# A nanobody against the DnaA C-terminal domain-containing protein

A single phenylalanine lies among leucines at this largely helical site, with acidic side chains around them. The target is the chromosomal replication initiator DnaA C-terminal domain-containing protein from Pseudomonadota, and the binder is a 125-residue nanobody. All structures and binding outcomes here are computer predictions, not measurements.

Target sequence: MKEYIFKQYTENICTHLGIESSDLFVKSREAGVVEARQLLFYLCHDKRQMKFTEIKSYADKVGLVQDVSNIAHAVHSFKAKVDKDPDLLHIIQKLNKIEH

Starting nanobody: QVQLVESGGGSVQAGGSLRLSCAASGKTSSNYVMGWFRQAPGKEREGVAALRLASGSTYYADSVKGRFTVSLDNAKNTVYLQMNSLKPEDTALYYCAAKGLSLSSLLRPESYDYWGQGTQVTVSA

The two are predicted to dock like this:
């Protein structure tokens, strides 16, 4: 169930941005792609109470190798951005909707 | 690497319409965001409308919702701003701008990398 949620957040983010899921995980020096990955980890952790180790295991399966400390940093950095940006809060609310 | 040229500005009476064009040249990407901004004399530059090229999603400042429409003509590499029901308060220098992929901040001018020279819109009472 948690892996399904990870995949759904991935699809929701990619649809919002108009990119492919492979763009999110493979060629990611672009600041917007980095920010999109931070959002993915943030939604998983903050909205679905996934542990950083669980998020790492799902990211590993899609070829995104990151250690737990990098995932934790991404989540905390993104949360700080949310506090400063009302538009980002709206996007989070939109993308947090998951359908069966 | 992106060059932007606006056109279509001019003078019009209140209640009238204008369509601004922004022709993009150079290396554009399907991941880009295109925005329209305006600056009246003595005021800060403000966001008017934006469009994500890849998804087609559009965004508008509250002051122009329902009156302005942003659109894209892919064949001409041109973004339009259709401005209807114009008011004297819409008088400003209008700019086209572009930036790379972005989650948010689509109407914040400081987040944009490429800018046109601007086209004047004057709305008389």
């Amino acid at each position: 169930m948690k892996e399904y949620i990870f995949k759904q957040y991935t699809e929701n983010i990619c649809t919002h941005l108009g990119i492919e899921s492979s763009d999110l995980f493979v060629k990611s020096r672009e600041a917007g792609v980095v920010e999109a990955r931070q959002l993915l980890f943030y939604l998983c952790h903050d909205k679905r109470q996934m542990k950083f180790t669980e998020i790492k295991s799902y990211a590993d399966k899609v070829g995104l190798v990151q250690d737990v400390s990098n995932i934790a940093h991404a989540v905390h950095s993104f949360k700080a951005k949310v506090d400063k940006d009302p538009d980002l809060l709206h996007i989070i609310q939109k993308l947090n909707k998951i359908e069966h | 690497q992106v060059q932007l040229v606006e056109s279509g500005g001019g003078s019009v009476q209140a209640g009238g319409s204008l369509r601004l064009s922004c022709a993009a040249s150079g290396k554009t990407s399907s991941n880009y965001v295109m925005g329209w901004f305006r600056q009246a004399p003595g005021k800060e530059r403000e966001g008017v409308a934006a469009l994500r090229l890849a998804s087609g999603s559009t965004y508008y400042a509250d002051s122009v919702k329902g009156r302005f429409t942003v659109s894209l003509d892919n064949a001409k590499n041109t973004v339009y701003l259709q401005m209807n029901s114009l008011k004297p308060e819409d008088t400003a220098l209008y700019y086209c701008a572009a930036k790379g992929l972005s989650l948010s901040s689509l109407l914040r001018p400081e987040s944009y990398d490429y800018w046109g020279q601007g086209t004047q819109v004057t709305v008389s009472a």

Numbering is sequential along each chain and follows no antibody scheme. In the starting CDR3, Leu101 and Leu103 cover mostly hydrophobic surface, and Ser104 hydrogen bonds to target Asp85. From CDR2, Arg52 meets target His16 and Ala54 rests on target Gly18. Each variant is built on, and compared with, the best design so far, called the template.

## CDR3 near the target's Asp85 and Leu17

The swap S104I leaves the nanobody far less likely to bind, by the model. Ser104 offers a hydroxyl to target Asp85 while lying against target Leu88. Isoleucine cannot make that hydrogen bond, a plausible cost, though the variant has no reliable pose to inspect.

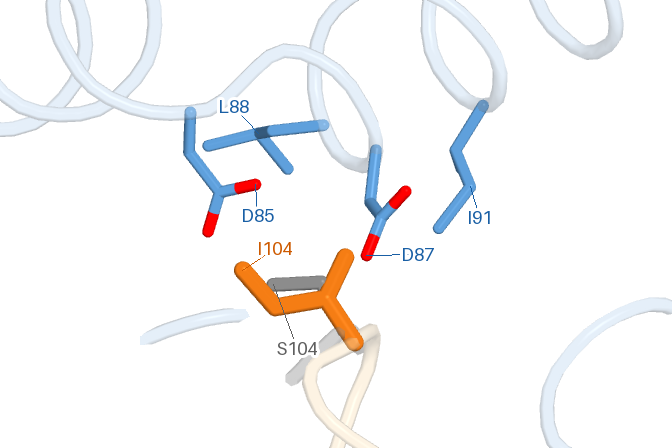
S104I near target Asp85 and Leu88, with the old side chain gray, the new one orange and target residues blue. Only one of the repeated predictions is pictured each time, with dashes for its possible hydrogen bonds; the description keeps to bonds found in a majority of the models.

With L101T, predicted binding becomes less likely. Leucine spreads over target Leu17, Ile19, Gly32 and Val33, whereas threonine has only a backbone-to-backbone hydrogen bond with target Gly32. In this template, nothing appears to replace the lost hydrophobic cover.

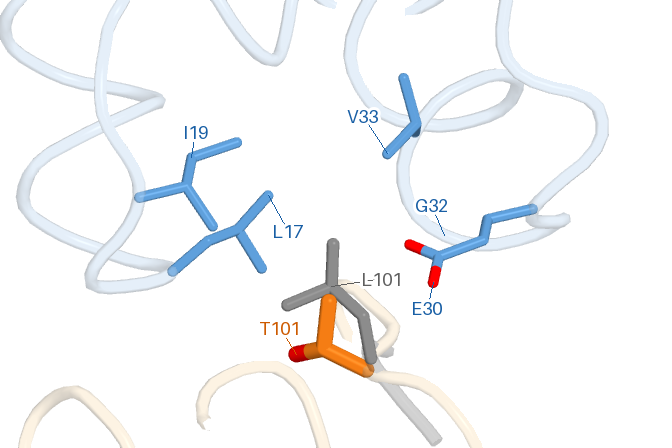
L101T beside target Leu17, Ile19, Gly32 and Val33.

S105G is more likely to bind, by the model, and becomes the template. Serine only grazes target Asp85 and Asp87, and glycine grazes just the latter. Elsewhere, Arg52 stops packing against target His16. These contacts do not explain the gain.

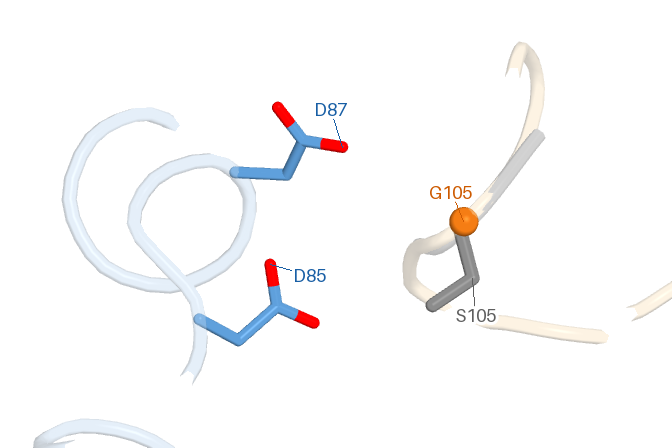
S105G beside target Asp85 and Asp87.

Pairing A54S with L101T makes binding far less likely in the model. Ala54 rests on target Gly18 and Leu101 on target Leu17, Ile19 and Gly32, but the variant cannot be placed with confidence. Both swaps put hydroxyls at nonpolar contacts, and their effects cannot be separated here.

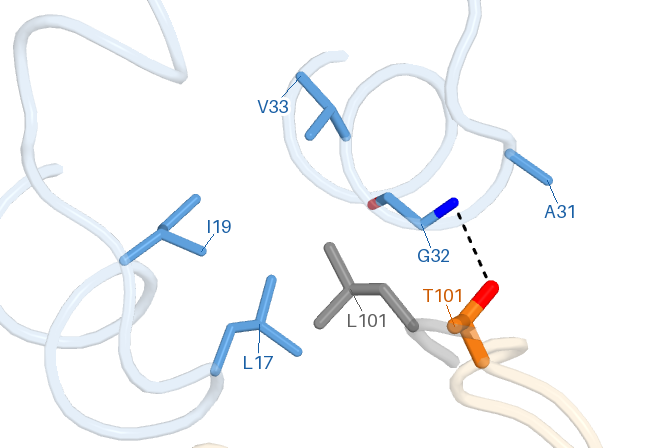
L101T with target Leu17, Ile19, Ala31, Gly32 and Val33.

For S102L, the model finds binding less likely. Serine brushes target Leu17 and Glu35, while leucine settles against target Ala31 and Glu35, and CDR2 gains contacts with target His16 and Lys94. However, Ala54 leaves target Gly18, Leu103 leaves target Leu88, and Ser104 loses its bond to target Asp85. The added bulk seems to shift the surrounding interface.

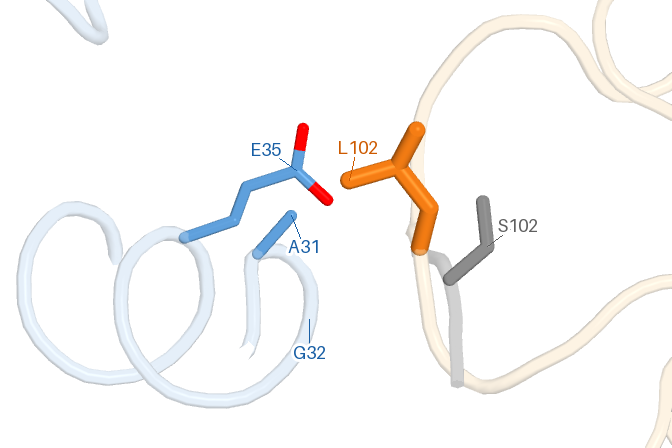
S102L beside target Ala31, Gly32 and Glu35.

## The patch around the target's Glu35 and Phe78

Together, L103I and G105Y give a design more likely to bind, by the model, and both enter the template. Ile103 keeps leucine's packing against target Leu17, Glu35, Leu39 and Phe78 and its backbone bond to that glutamate, while trading target Leu88 for Ala36. Where glycine had little contact, Tyr105 lies against target Asp85 and bonds to it through the backbone.

Ser104 turns from target Asp85 to Glu35, and Arg108 loses a salt bridge to target Asp85. Arg52 regains its packing against target His16, and Tyr59 reaches target Ile91. This variant alone cannot divide the credit between the swaps.

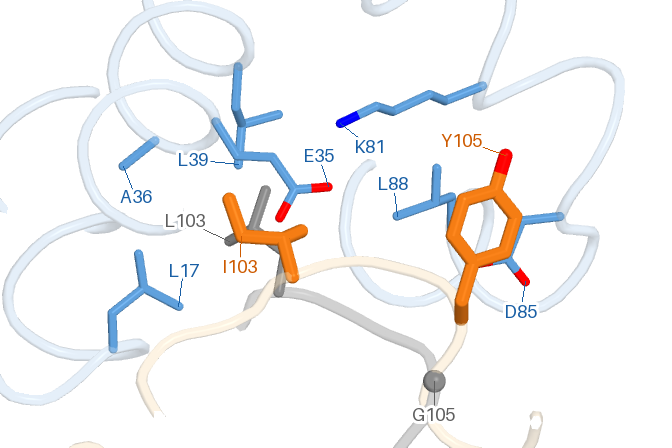
L103I and G105Y among target Leu17, Glu35, Ala36, Leu39 and Asp85.

On this template, S104I is less likely to bind, by the model. Ser104 holds target Glu35 through both backbone and side chain. Isoleucine touches target Glu35, Lys81 and Leu88 but makes neither bond, and Leu101 slips off target Val33. Extra packing seems a poor exchange for those hydrogen bonds.

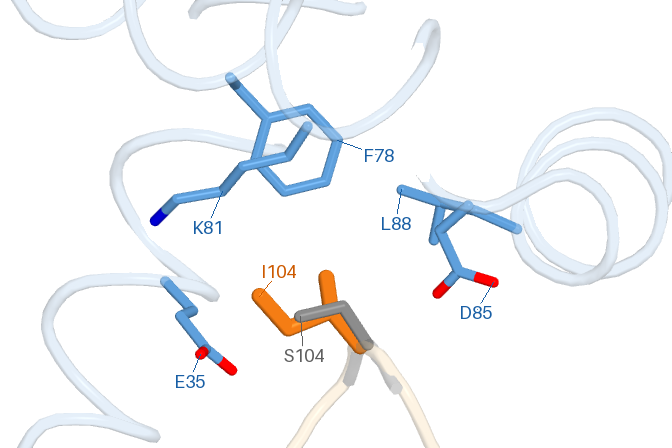
S104I with target Glu35, Lys81 and Leu88.

Combining I103L and S104P sharply lowers the modelled likelihood of binding, and no dependable pose emerges. In the template, both positions make backbone bonds to target Glu35. Proline has neither an amide hydrogen nor a hydroxyl to donate, although the leucine may share the blame.

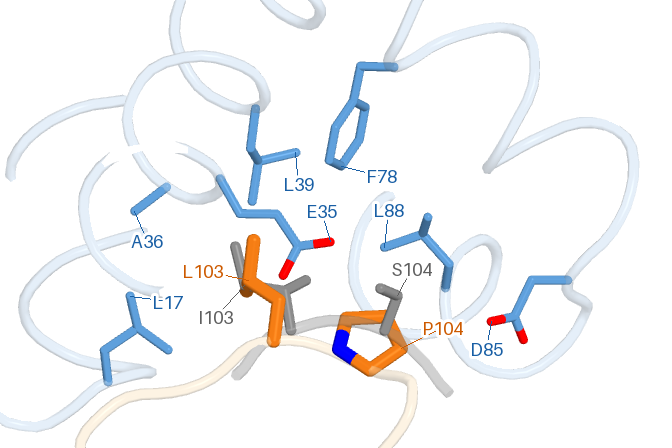
I103L and S104P among target Leu17, Glu35, Phe78 and Leu88.

The I103R variant is far less likely to bind, by the model, and has no trustworthy placement. Isoleucine nestles among target Leu17, Ala36, Leu39 and Phe78. Burying a long, charged side chain there is probably costly, even with target Glu35 nearby.

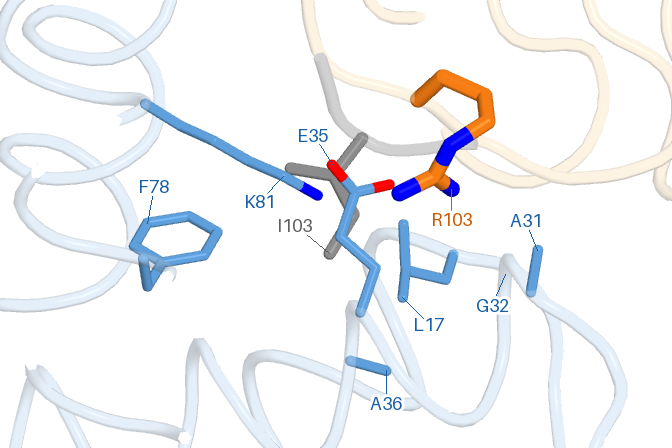
I103R laid onto the earlier design's pose, near target Leu17, Glu35, Ala36 and Phe78.

Y105V makes predicted binding far less likely. Tyrosine's packing and backbone bond at target Asp85 give way to a faint touch on target Asp87. Ser104 abandons target Glu35 for Asp85, Ile103 picks up target His16 and Leu88, and Tyr59 leaves target Ile91. The short, branched valine appears to let the loop sit differently.

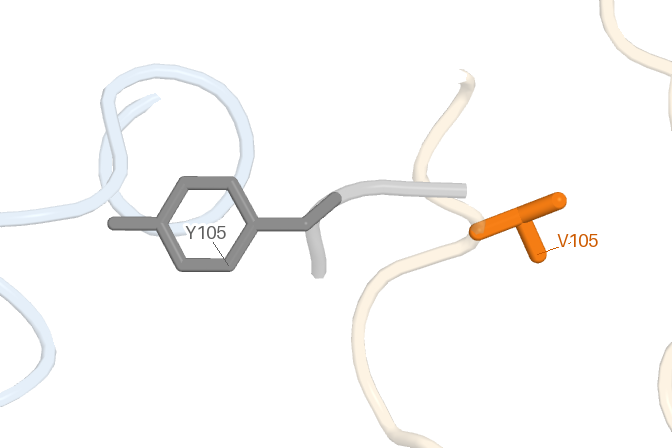
Y105V, with the old binder laid onto the new pose and no target residue close enough to draw.

With S104T and Y105H, the nanobody is less likely to bind, by the model. Threonine preserves both of serine's bonds to target Glu35, but histidine only skims target Asp85, losing tyrosine's hold. New bonds from Ser30 to target Gly18 and Ser55 to target His16 do not compensate. The contacts point toward position 105, though neither swap is tested alone.

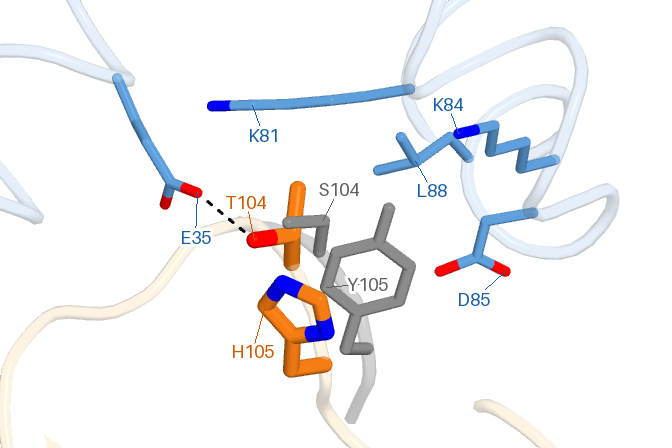
S104T and Y105H near target Glu35, Lys81, Asp85 and Leu88.

After I103N, the model rates binding far less likely and settles on no convincing complex. Asparagine is close to isoleucine in size, but brings a polar amide to target Leu17, Leu39 and Phe78. As with arginine, the likely problem is polarity in a greasy patch.

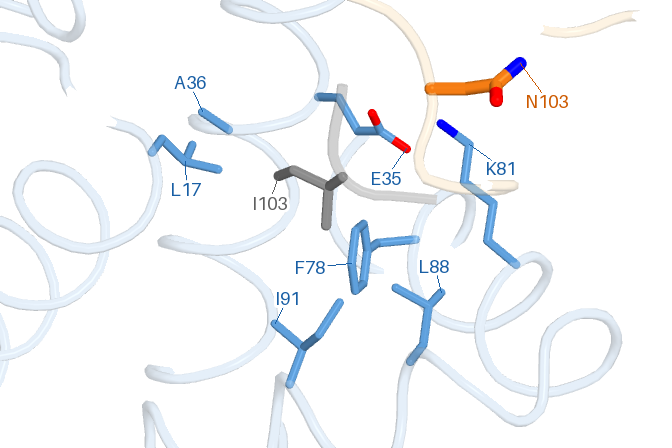
I103N laid onto the earlier design's pose, near target Leu17, Glu35, Ala36 and Phe78.

## CDR2 and CDR3, from the target's His16 to Glu35

Repeated on the current template, L101T is about as likely to bind, by the model, and is not kept. Threonine retains target Gly32 but gives up target Leu17, Ile19 and Val33. Meanwhile Ser55 meets target Leu17, and Ser57 and Tyr59 gain contacts with target His16 as Arg52 loses its packing there. This CDR2 adjustment may offset a loss that mattered in the starting design.

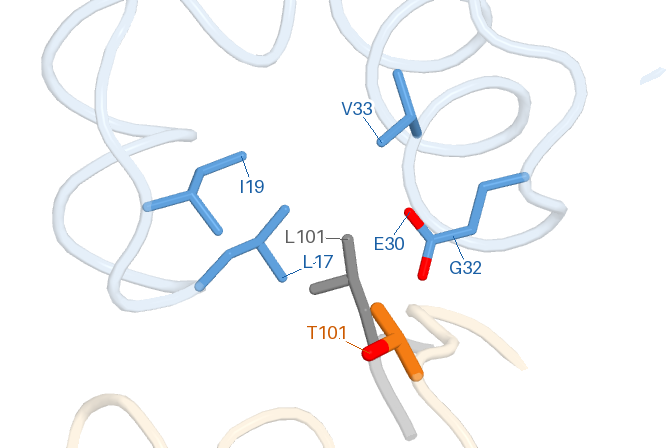
L101T near target Leu17, Ile19, Gly32 and Val33.

Y59T raises the modelled likelihood of binding and joins the template. Tyrosine hydrogen bonds to target His16 and leans on target Ile91, whereas threonine scarcely reaches target Asp87. However, Ser57 gains a bond to the backbone of target His16, and Leu107 comes against target Asp87. The smaller side chain may let these other residues settle closer.

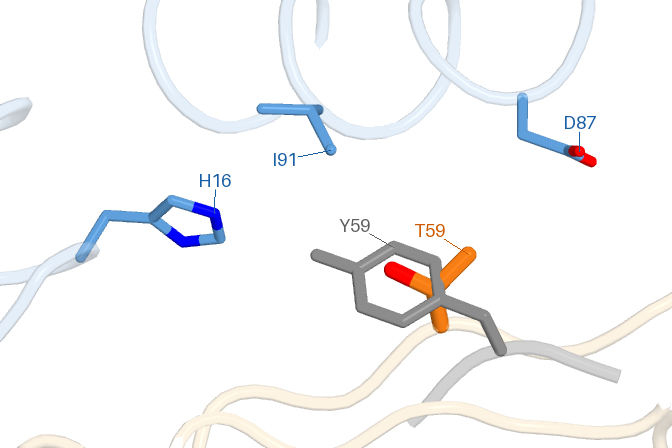
Y59T with target His16, Asp87 and Ile91.

A variant carrying R52N and S104Y is far less likely to bind, by the model. Arginine's bond to target His16 and packing on target His16 and Leu17 shrink to a bond with that leucine's backbone. Tyr104 packs broadly, reaching target Phe78 and Lys81, and bonds to target Gln38, but lacks serine's bonds to target Glu35. Although Ser102 picks up that glutamate, Leu101 and Ile103 both lose packing. Either swap could be responsible.

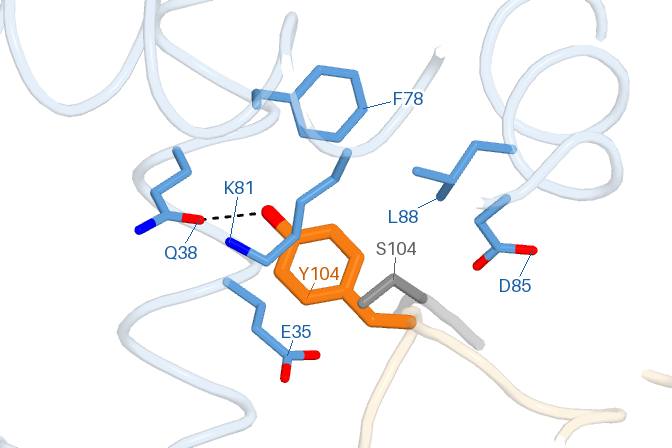
S104Y among target Glu35, Gln38, Phe78, Lys81 and Leu88.

With T59D, binding is far less likely in the model. Threonine's light touch on target Asp87 is replaced by no lasting contact, perhaps because the two carboxylates repel. Ser57 loses its bond to the backbone of target His16, and Ile103 and Ser104 lose their backbone bonds to target Glu35. New contacts, including a salt bridge from Arg108 to target Asp85, do not make up the difference.

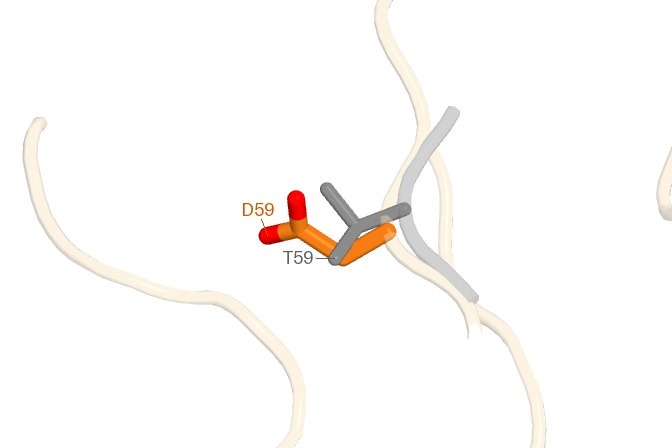
T59D, with the old binder laid onto the new pose and no target residue near enough to show.

The double swap I103K and S104K is predicted to be far less likely to bind, with no credible pose. Lysines might seem suited to a site edged with acids, but they replace both the hydrophobic side chain against target Phe78 and the small hydroxyl at target Glu35.

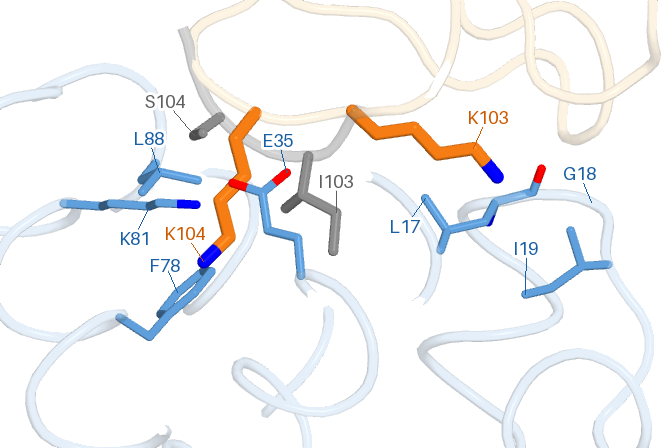
I103K and S104K laid onto the earlier design's pose, near target Leu17, Glu35, Phe78 and Leu88.

I103L alone leaves the design far less likely to bind, by the model. Leucine keeps target Glu35, Leu39 and Phe78 but misses target Leu17 and Ala36, and Ser104 loses its backbone bond to target Glu35. Since the two side chains are isomers, shape appears to matter along with hydrophobicity. This also supports a contribution from Ile103 to the earlier paired gain.

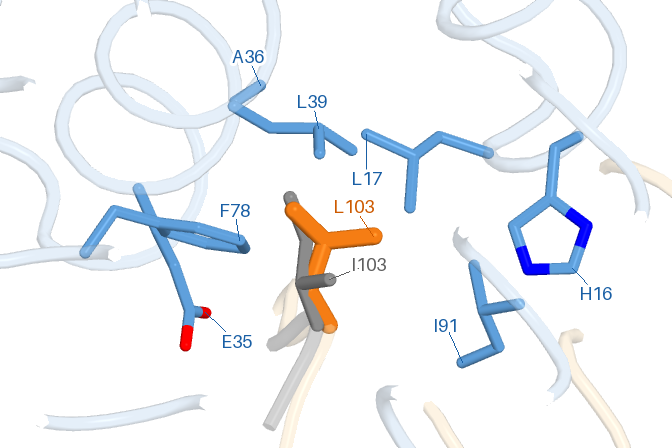
I103L among target Leu17, Glu35, Ala36, Leu39 and Phe78.

## The whole interface

The best design carries Y59T, L103I and S105Y, the last reached by way of glycine. By the model, it is far more likely to bind than the starting nanobody, and its interface is predicted with confidence.

Final nanobody: QVQLVESGGGSVQAGGSLRLSCAASGKTSSNYVMGWFRQAPGKEREGVAALRLASGSTTYADSVKGRFTVSLDNAKNTVYLQMNSLKPEDTALYYCAAKGLSISYLLRPESYDYWGQGTQVTVSA

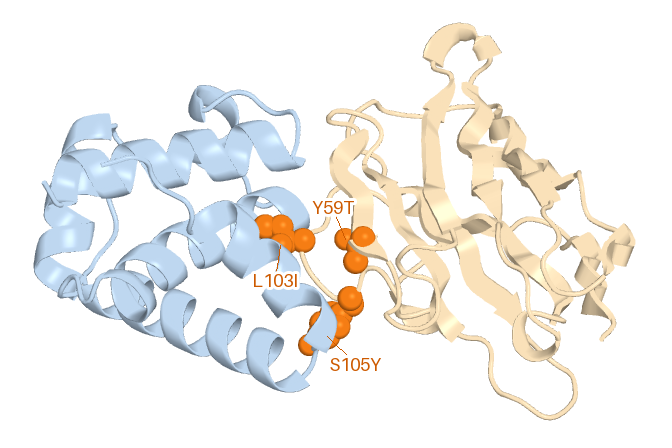
The final complex, with the target pale blue, the binder pale orange and side chains that differ from the start as orange spheres.

The predictions favor a binder centred on three consecutive CDR3 residues. Position 103 wants isoleucine's branched, nonpolar shape against target Leu17, Ala36, Leu39 and Phe78. Position 104 wants a small serine that bonds to target Glu35 through backbone and hydroxyl. Position 105 does best with tyrosine, lying against target Lys81 and Asp85.

Around this core, Leu101 adds hydrophobic cover whose importance depends on the template. Arg52, Ser55 and Ser57 hydrogen bond to target His16, and a small, neutral threonine is preferred at 59. The predictions argue against polar or charged residues at 103, or even a return to leucine, and against bulk at 102 or 104, valine at 105 and aspartate at 59. They favor preserving the hydrogen bonds to target Glu35 over adding contacts at their expense.